# Designing a minibinder against a GyrI-like protein

An exposed β-strand poses a double chemical problem: its backbone needs hydrogen-bond partners, while the side chains around it need neighbours of suitable shape and charge. Here the target is a GyrI-like domain-containing protein from Eubacteriales, possibly a single domain of it. A 73-residue minibinder pairs two strands with the target's strands and lays a helix alongside.

Target: MNYEIVNLEEKQVVGLVKETTNNNNKAIKDIGILWEGFFVKGYYKNIENKRDNKPIGLYTDYKGDFTKPYNFLCCCEVNESYDVKYPLVRKIISGGKYAKFIIKGDVQKSVGEF

Starting binder: SEYERERQLDEEVERELERLLEALQAARARLQEFAKEFGIRRPSIIVEVDSFSPPDDDEPPTIEAFAQLDDLD

Modelled complex:
């Protein structure tokens, strides 16, 4: 298991949210639809104070373990807090210690190696 | 034309979306196994894609995934 322990600074993010589960491929479908809306409906483009252009997928707010519902967000880090309008939400990603994984190259091959 | 420019952007976004969805699925599966191994009940999992921009060369995409380790008391 190849990972590195890192300390991340707190992040503020803005994006779209969907509550979902990993049962019956629900998450794959919900996440795909959310990303499509995020890019195609102009939400990604119209987040004006992005810190960088990296899209972020955030899995958070689990109602228990991985078998329970959680929130997924399509979002970008922003430089400062501001009031967003529906359907955009603002969320704080806690700073602290994280296990960092880096996946490079062909994504299909990387999936097979996990 | 404006229409053709917008259509090219849509096709490029769809291609990048497909790559992103595959990367997210791989990252999620890996991080779920990690969280189970370490007994993390409520992991925040952050997946960043460094290479979202339209491809202008053969640079491979880089995916960074982070699983929270801090006590969530």
């Amino acid at each position: 298991m190849n990972y590195e322990i890192v300390n991340l600074e707190e992040k503020q993010v803005v994006g779209l949210v969907k509550e979902t589960t990993n049962n019956n491929n629900k998450a794959i479908k919900d996440i795909g639809i959310l990303w499509e809306g995020f890019f195609v409906k102009g939400y990604y483009k119209n987040i004006e104070n992005k810190r960088d252009n990296k899209p972020i997928g955030l899995y958070t707010d689990y109602k228990g373990d991985f078998t329970k519902p959680y929130n997924f967000l399509c979002c970008c880090e922003v430089n400062e807090s501001y009031d967003v309008k529906y359907p955009l939400v603002r969320k704080i990603i806690s700073g602290g210690k994280y296990a960092k994984f880096i996946i490079k190259g062909d994504v299909q091959k990387s999936v097979g190696e996990f | 034309s404006e229409y053709e420019r917008e259509r090219q952007l849509d096709e490029e976004v769809e291609r990048e979306l497909e790559r992103l969805l595959e990367a997210l699925q791989a990252a999620r599966a890996r991080l779920q196994e990690f969280a189970k191994e370490f007994g993390i009940r409520r992991p925040s999992i952050i997946v960043e894609v460094d290479s979202f921009s339209p491809p202008d060369d053969d640079e491979p995409p880089t995916i960074e995934a982070f699983a929270q380790l801090d006590d969530l008391d």

All structures and binding outcomes here are computed, so experiments might disagree. Each trial makes substitutions in the reference, the best binder so far.

## 1. Q25E+D50A+F66Y

Binder Gln25 grazes target Ile28, and binder Asp50 forms a salt bridge with target Lys54. Binder Phe66 rests against target Val6, Leu8, Tyr98 and Lys100. Say we make all three substitutions: gain, loss, or no real change in binding?

Prediction: Gain. This becomes the reference.

Glu25 has no steady contact, Ala50 gives up the salt bridge, and Tyr66 keeps the old ring's neighbours. Tyrosine may suit a patch that is part greasy and part polar, but no single substitution can take the credit.

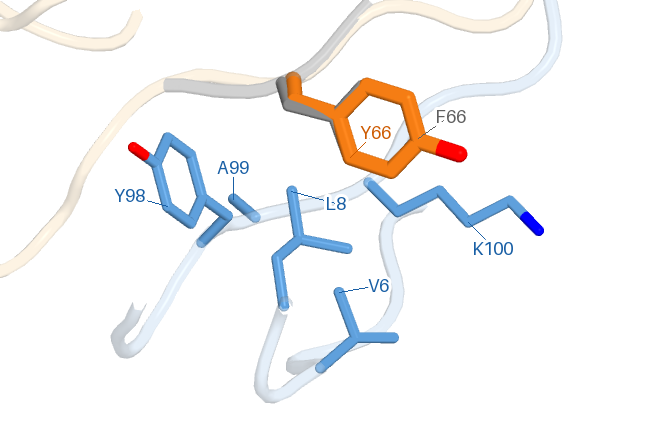
F66Y near target Val6, Leu8, Tyr98 and Lys100, with the old side chain gray, the new one orange and target residues blue. These views use one predicted model apiece and draw its polar contacts as dashes; the discussion ignores those that don't recur across predictions.

## 2. L72M

Binder Leu72, in the tail, makes no lasting target contact. How would you characterise binding after L72M?

Prediction: Unchanged binding.

Methionine finds no partner either, which probably explains the indifference.

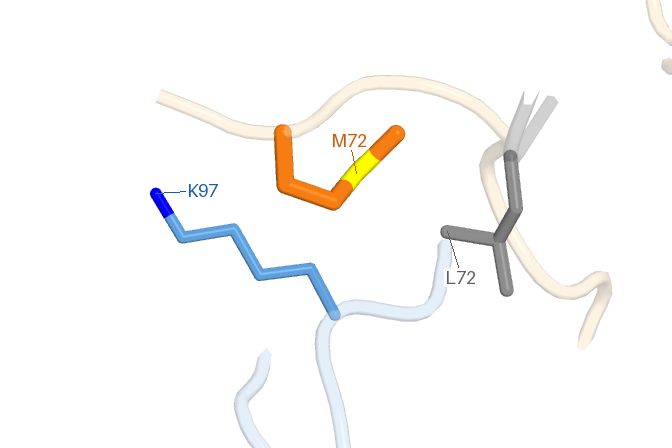
L72M near target Lys97, with the old binder laid onto the new pose.

## 3. Q32N+E64L+L69K

Binder Gln32 hydrogen-bonds to target Asn22 and touches target Phe66, while binder Glu64 lies against target Lys100. Binder Leu69 nestles among target Ile5, Lys97, Tyr98 and Ala99. Is this trio an upgrade?

Prediction: No, a downgrade.

The complex cannot be placed with confidence, so the new contacts are unknown. Removing an acid and adding a base near target lysines could be unfavorable, but that remains a guess.

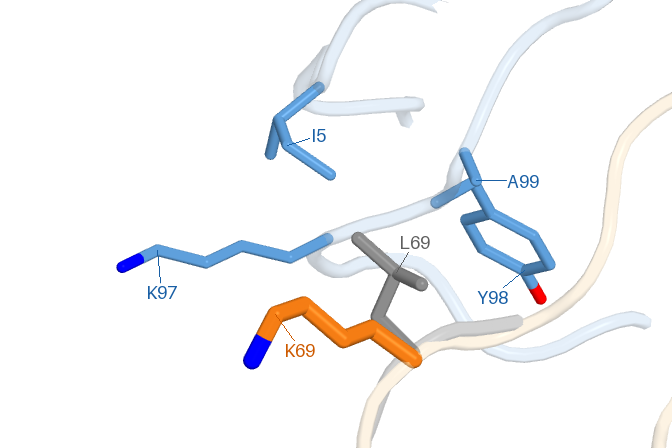
L69K with target Ile5, Lys97, Tyr98 and Ala99.

## 4. L31F

Leu31, on the binder's helix, presses against target Phe101. Does L31F make the association less stable?

Prediction: Yes, less stable.

The new ring meets target Phe66 instead, the binder shifts, and its Arg30 and Lys36 lose their target contacts. Phenylalanine is probably too bulky for the space leucine fills.

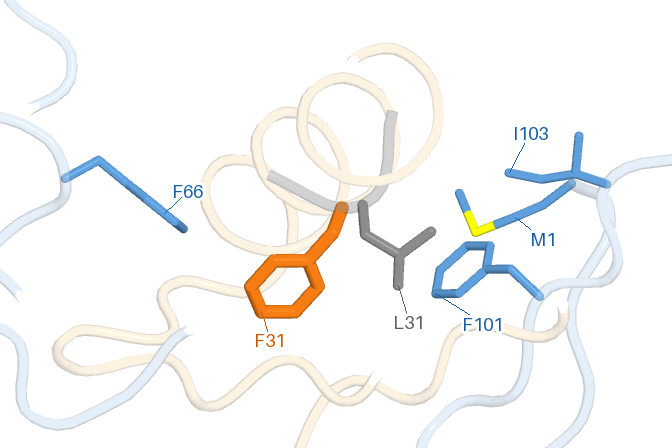
L31F with target Met1, Phe66, Phe101 and Ile103.

## 5. A27M+Q32L+P61E

Binder Ala27 brushes target Ile103, binder Gln32 contacts target Asn22 and Phe66, and binder Pro61 shares a backbone hydrogen bond with target Gly105. Should this variant be considered a downgrade?

Prediction: Yes, a downgrade.

Met27 reaches target Ile103 and Phe114, Glu61 keeps the backbone bond, and Leu32 loses the bond to Asn22. Losing that bond or proline's rigidity may outweigh the added packing.

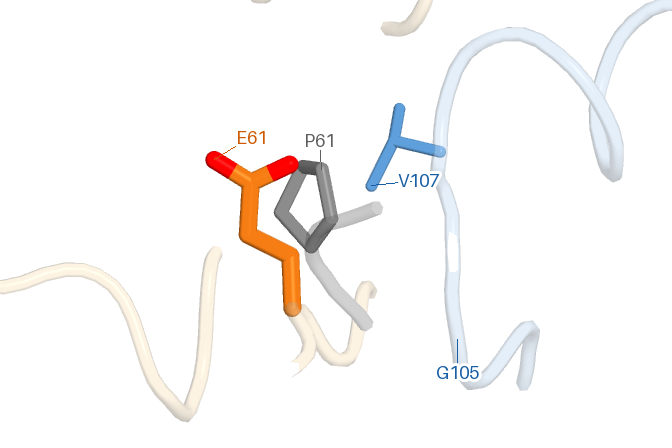
P61E beside target Gly105 and Val107.

## 6. L20N

Leu20, on the binder's helix, only skims target Phe39. Say we introduce L20N: gain, loss, or no real change?

Prediction: No real change.

Asn20 has no steady contact, and binder Val49 lets go of target Pro55. Such a light hydrophobic touch apparently contributes little.

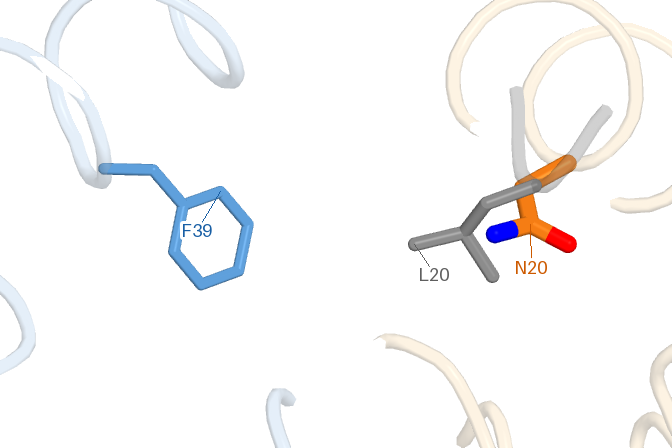
L20N beside target Phe39.

## 7. Q32L+E48V+A67V

Binder Gln32 contacts target Asn22 and Phe66, binder Glu48 grazes target Lys54, Pro55 and Ile56, and binder Ala67 pairs with target Ala99 through the backbone. How does binding respond?

Prediction: Unchanged binding.

Leu32 again loses the Asn22 bond, Val48 bonds to the backbone of target Gly57, and Val67 stays paired. A neutral total may conceal opposing effects.

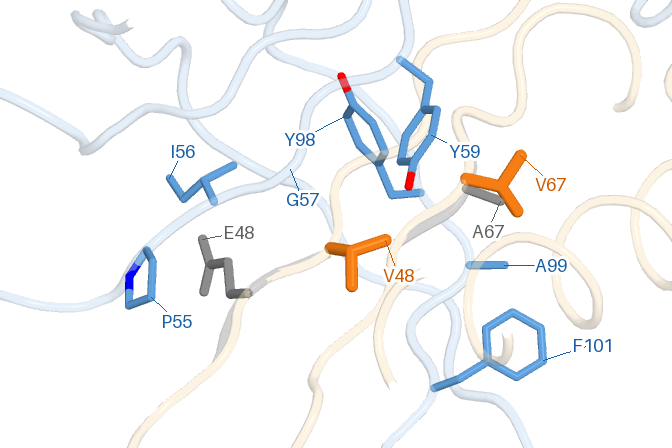
E48V+A67V with target Ile56, Gly57, Tyr98 and Ala99.

## 8. Y66D

Tyr66, on the binder's second strand, covers target Val6, Leu8, Tyr98 and Lys100. Is Y66D an upgrade?

Prediction: No, a downgrade.

Asp66 forms a salt bridge with Lys100 but no longer reaches Val6, and binder Glu64 loses contact with that lysine. An ion pair seems a poor exchange for a ring covering hydrophobic surface.

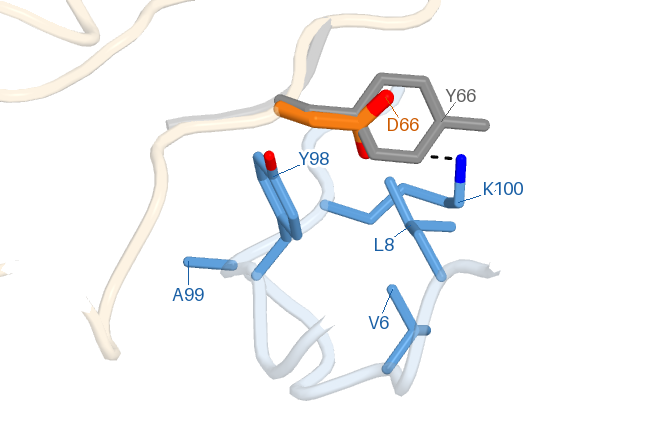
Y66D with target Val6, Leu8, Tyr98 and Lys100.

## 9. I63V

Binder Ile63 pairs with target Ile103 through the backbone. Does I63V destabilize the association?

Prediction: No, stability is about the same.

Val63 keeps the pairing and also packs against Ile103. Both side chains are β-branched, so they probably support the strand equally well.

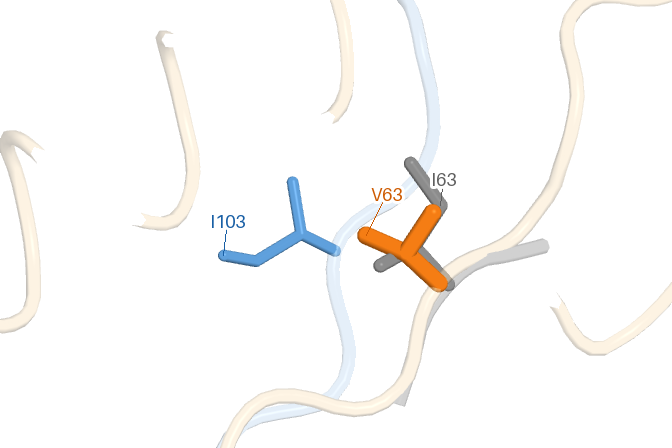
I63V beside target Ile103.

## 10. I46V

Ile46, on the binder's first strand, touches target Ile93 and Tyr98. Should I46V count as a downgrade?

Prediction: No, essentially a lateral move.

The shorter valine keeps Ile93 and loses Tyr98, suggesting that the latter contact is dispensable.

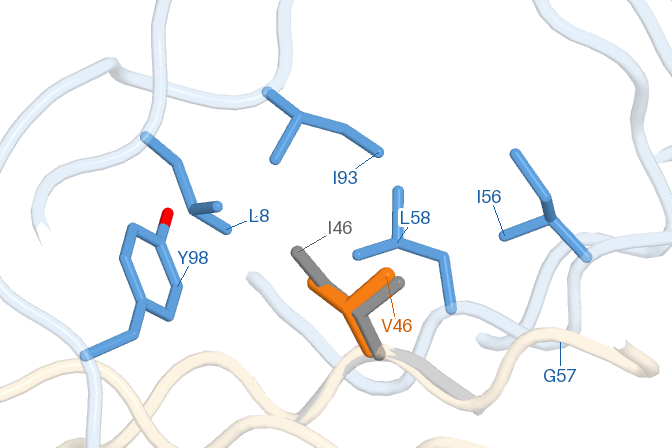
I46V with target Leu58, Ile93 and Tyr98.

## 11. R30T

Arg30, on the binder's helix, leans on target Met1. Say we introduce R30T: gain, loss, or no real change?

Prediction: No real change.

Threonine still touches Met1, so arginine's length and charge appear unnecessary.

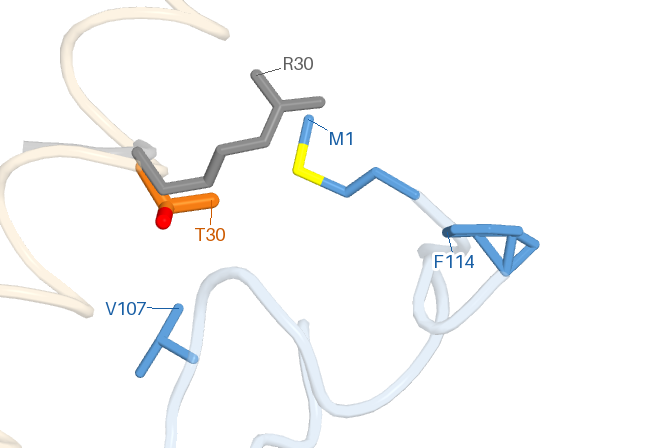
R30T with target Met1, Val107 and Phe114.

## 12. P43A

Pro43, in a binder loop, sits against target Phe66. How would you characterise binding after P43A?

Prediction: Unchanged binding.

Ala43 only brushes target Tyr59, Tyr62 and Phe66, but binder Arg41 gains a backbone bond to Phe66, perhaps compensating.

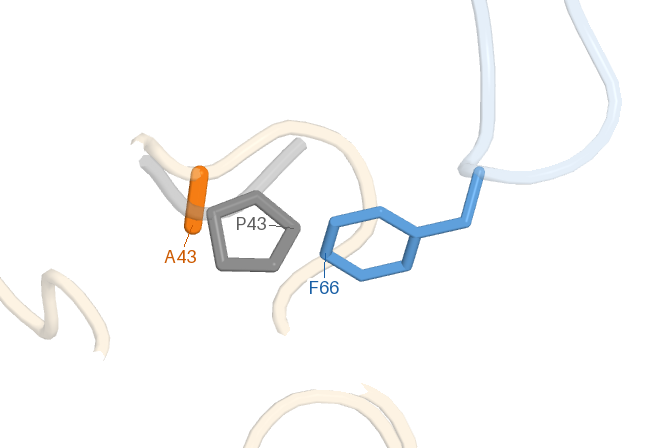
P43A beside target Phe66.

## 13. A23I

Ala23, on the binder's helix, is just within reach of target Gly105. Is A23I an upgrade?

Prediction: No, a sideways move.

Ile23 finds no stable partner, so its extra hydrophobic surface probably goes unused.

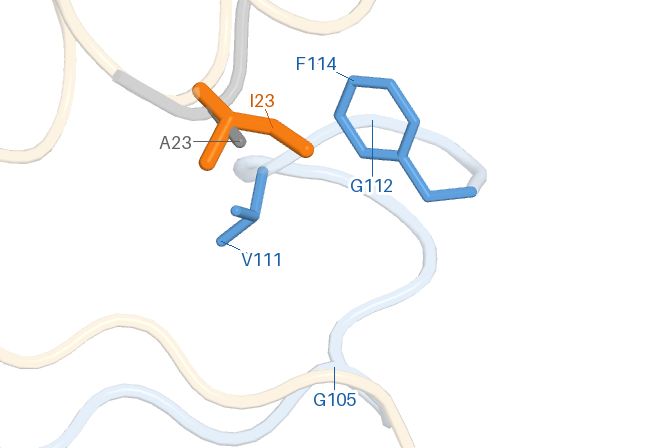
A23I with target Gly105, Val111 and Phe114.

## 14. A67V

Ala67, on the binder's second strand, hydrogen-bonds to the backbone of target Ala99. Does A67V alone make the association less stable?

Prediction: No, more stable. This becomes the reference.

The pairing persists, binder Ala26 gains contact with target Val107, and binder Ser44 loses its bond to target Thr60. These contacts offer no clear explanation, but valine's preference for β-strands may steady the pairing. Its companions in trial 7 possibly masked the benefit.

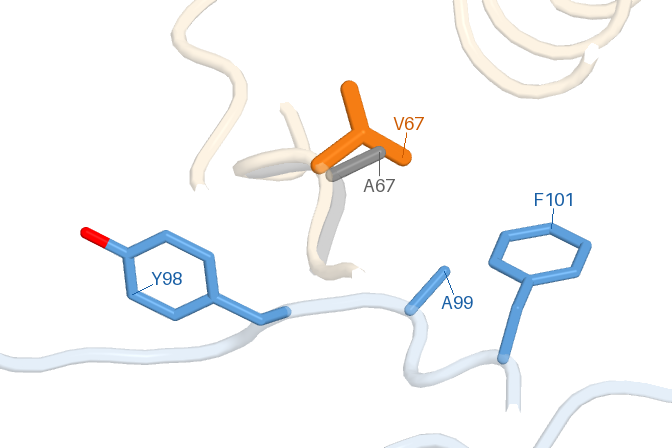
A67V with target Tyr98, Ala99 and Phe101.

## 15. P60F+E64K+L69F

Binder Pro60 touches target Gly105, and binder Glu64 touches target Lys100. Binder Leu69 sits among target Ile5, Lys97, Tyr98 and Ala99. Should this combination be considered a downgrade?

Prediction: No, essentially a lateral move.

Phe60 also reaches target Asp106, and Phe69 keeps leucine's contacts. Lys64 brings like charge near target Lys54 and Lys100, a repulsion that may be mild or offset by packing.

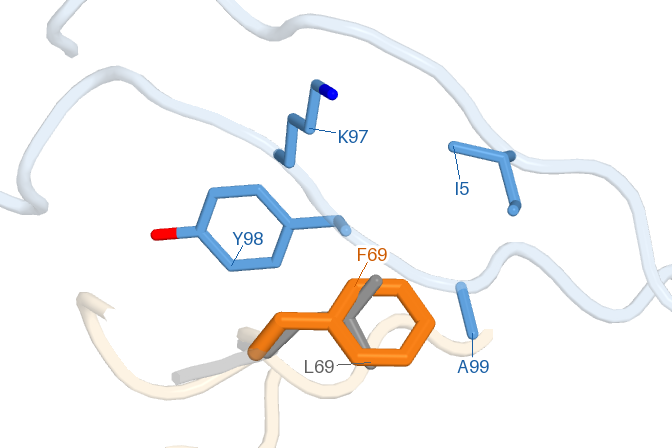
L69F with target Ile5, Lys97, Tyr98 and Ala99.

## 16. E22D+F38K+L69T

Binder Glu22 hydrogen-bonds to target Gln108, binder Phe38 grazes target Tyr3, and binder Leu69 occupies its patch beside target Ile5. Say we replace all three: gain, loss, or no real change?

Prediction: No real change.

Asp22 loses its bond, and Lys38 still grazes Tyr3. Thr69 gives up Ile5 but adds a hydrogen bond to the backbone of target Lys97, possibly an even trade.

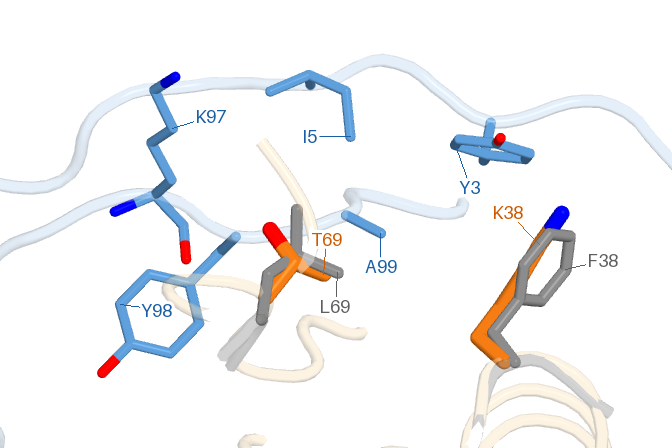
F38K+L69T with target Tyr3, Ile5, Lys97, Tyr98 and Ala99.

## 17. V47L

Val47, on the binder's first strand, pairs with the backbone of target Gly57. How would you characterise binding after V47L?

Prediction: Improved binding. This becomes the reference.

Leu47 keeps the pairing and reaches target Tyr59. Nearby, binder Arg41 gains a backbone bond to target Phe66, while binder Arg42 and Pro43 engage target Tyr62. The longer side chain probably fills space against Tyr59 and helps seat that loop.

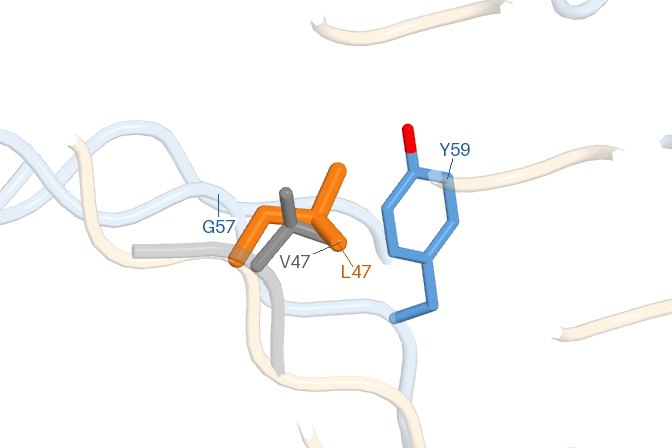
V47L with target Gly57 and Tyr59.

## 18. S44T

Ser44, in the same binder loop, lightly touches target Tyr59, Thr60 and Tyr62. Is S44T an upgrade?

Prediction: No, a sideways move.

Thr44 also brushes target Leu58, but its contacts all remain glancing, so the added methyl probably buries little.

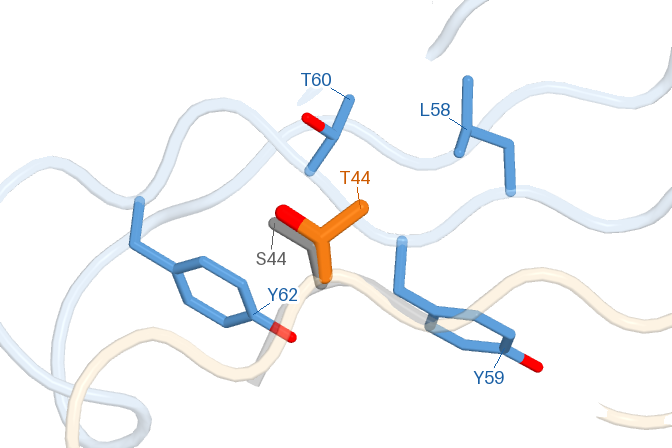
S44T with target Leu58, Tyr59, Thr60 and Tyr62.

## 19. Q68S

Gln68, on the binder's second strand, lies against target Tyr98. Does Q68S make the association less stable?

Prediction: No, stability is about the same.

Ser68 still touches Tyr98, suggesting a long side chain is unnecessary. Contacts lost by binder Arg41 and Pro43 may be balanced by gains at binder Ala35 and Ser44.

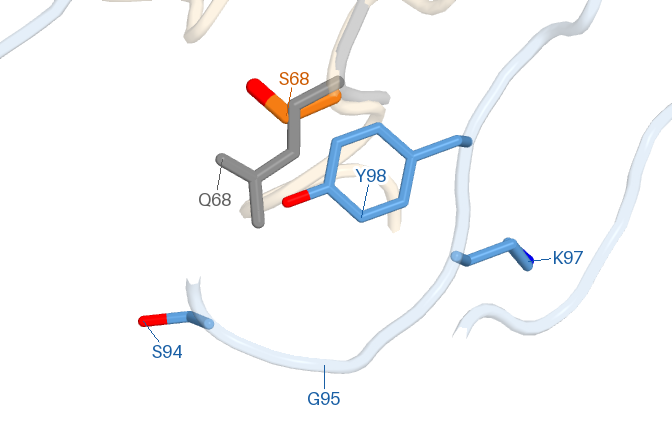
Q68S with target Ser94, Gly95, Lys97 and Tyr98.

## What this target wants

The best design carries Q25E+D50A+F66Y+A67V+V47L. It is predicted to bind far better than the start, with a confidently modelled interface.

Final binder: SEYERERQLDEEVERELERLLEALEAARARLQEFAKEFGIRRPSIILEVASFSPPDDDEPPTIEAYVQLDDLD

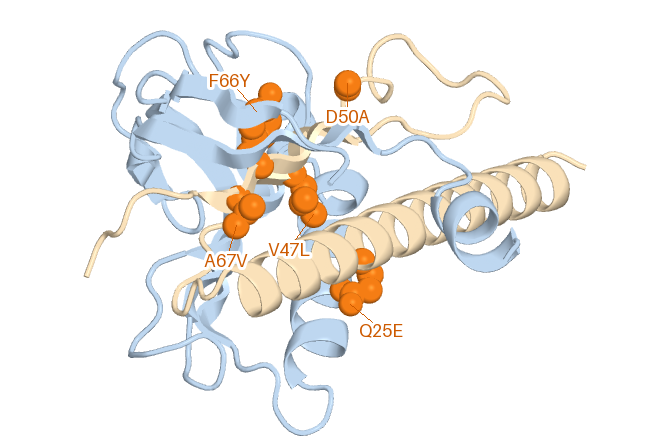
The final complex, with the target pale blue, the binder pale orange and side chains that differ from the start as orange spheres.

The predictions favor backbone pairing along both binder strands: Ile45, Leu47 and Val49 with target Tyr59, Gly57 and Pro55, and Ile63, Ala65 and Val67 with target Ile103, Phe101 and Ala99. Along these strands they favor leucine at binder position 47 to reach Tyr59, β-branched valine at 67, and an aromatic ring at 66 over target Val6, Leu8 and Tyr98.

The binder's helix supplies hydrophobic cover in the model, with Leu21 and Leu24 on target Trp35, and Leu31 and Phe34 on target Phe101. Binder positions 20, 23, 30, 44, 68 and 72 tolerate the substitutions tried.

The predictions argue against phenylalanine at binder position 31 and aspartate at 66, and against the combinations Q32N+E64L+L69K and A27M+Q32L+P61E, where no single culprit is isolated. Overall, they favor side chains that support the strands and fit the available space over added bulk or charge alone.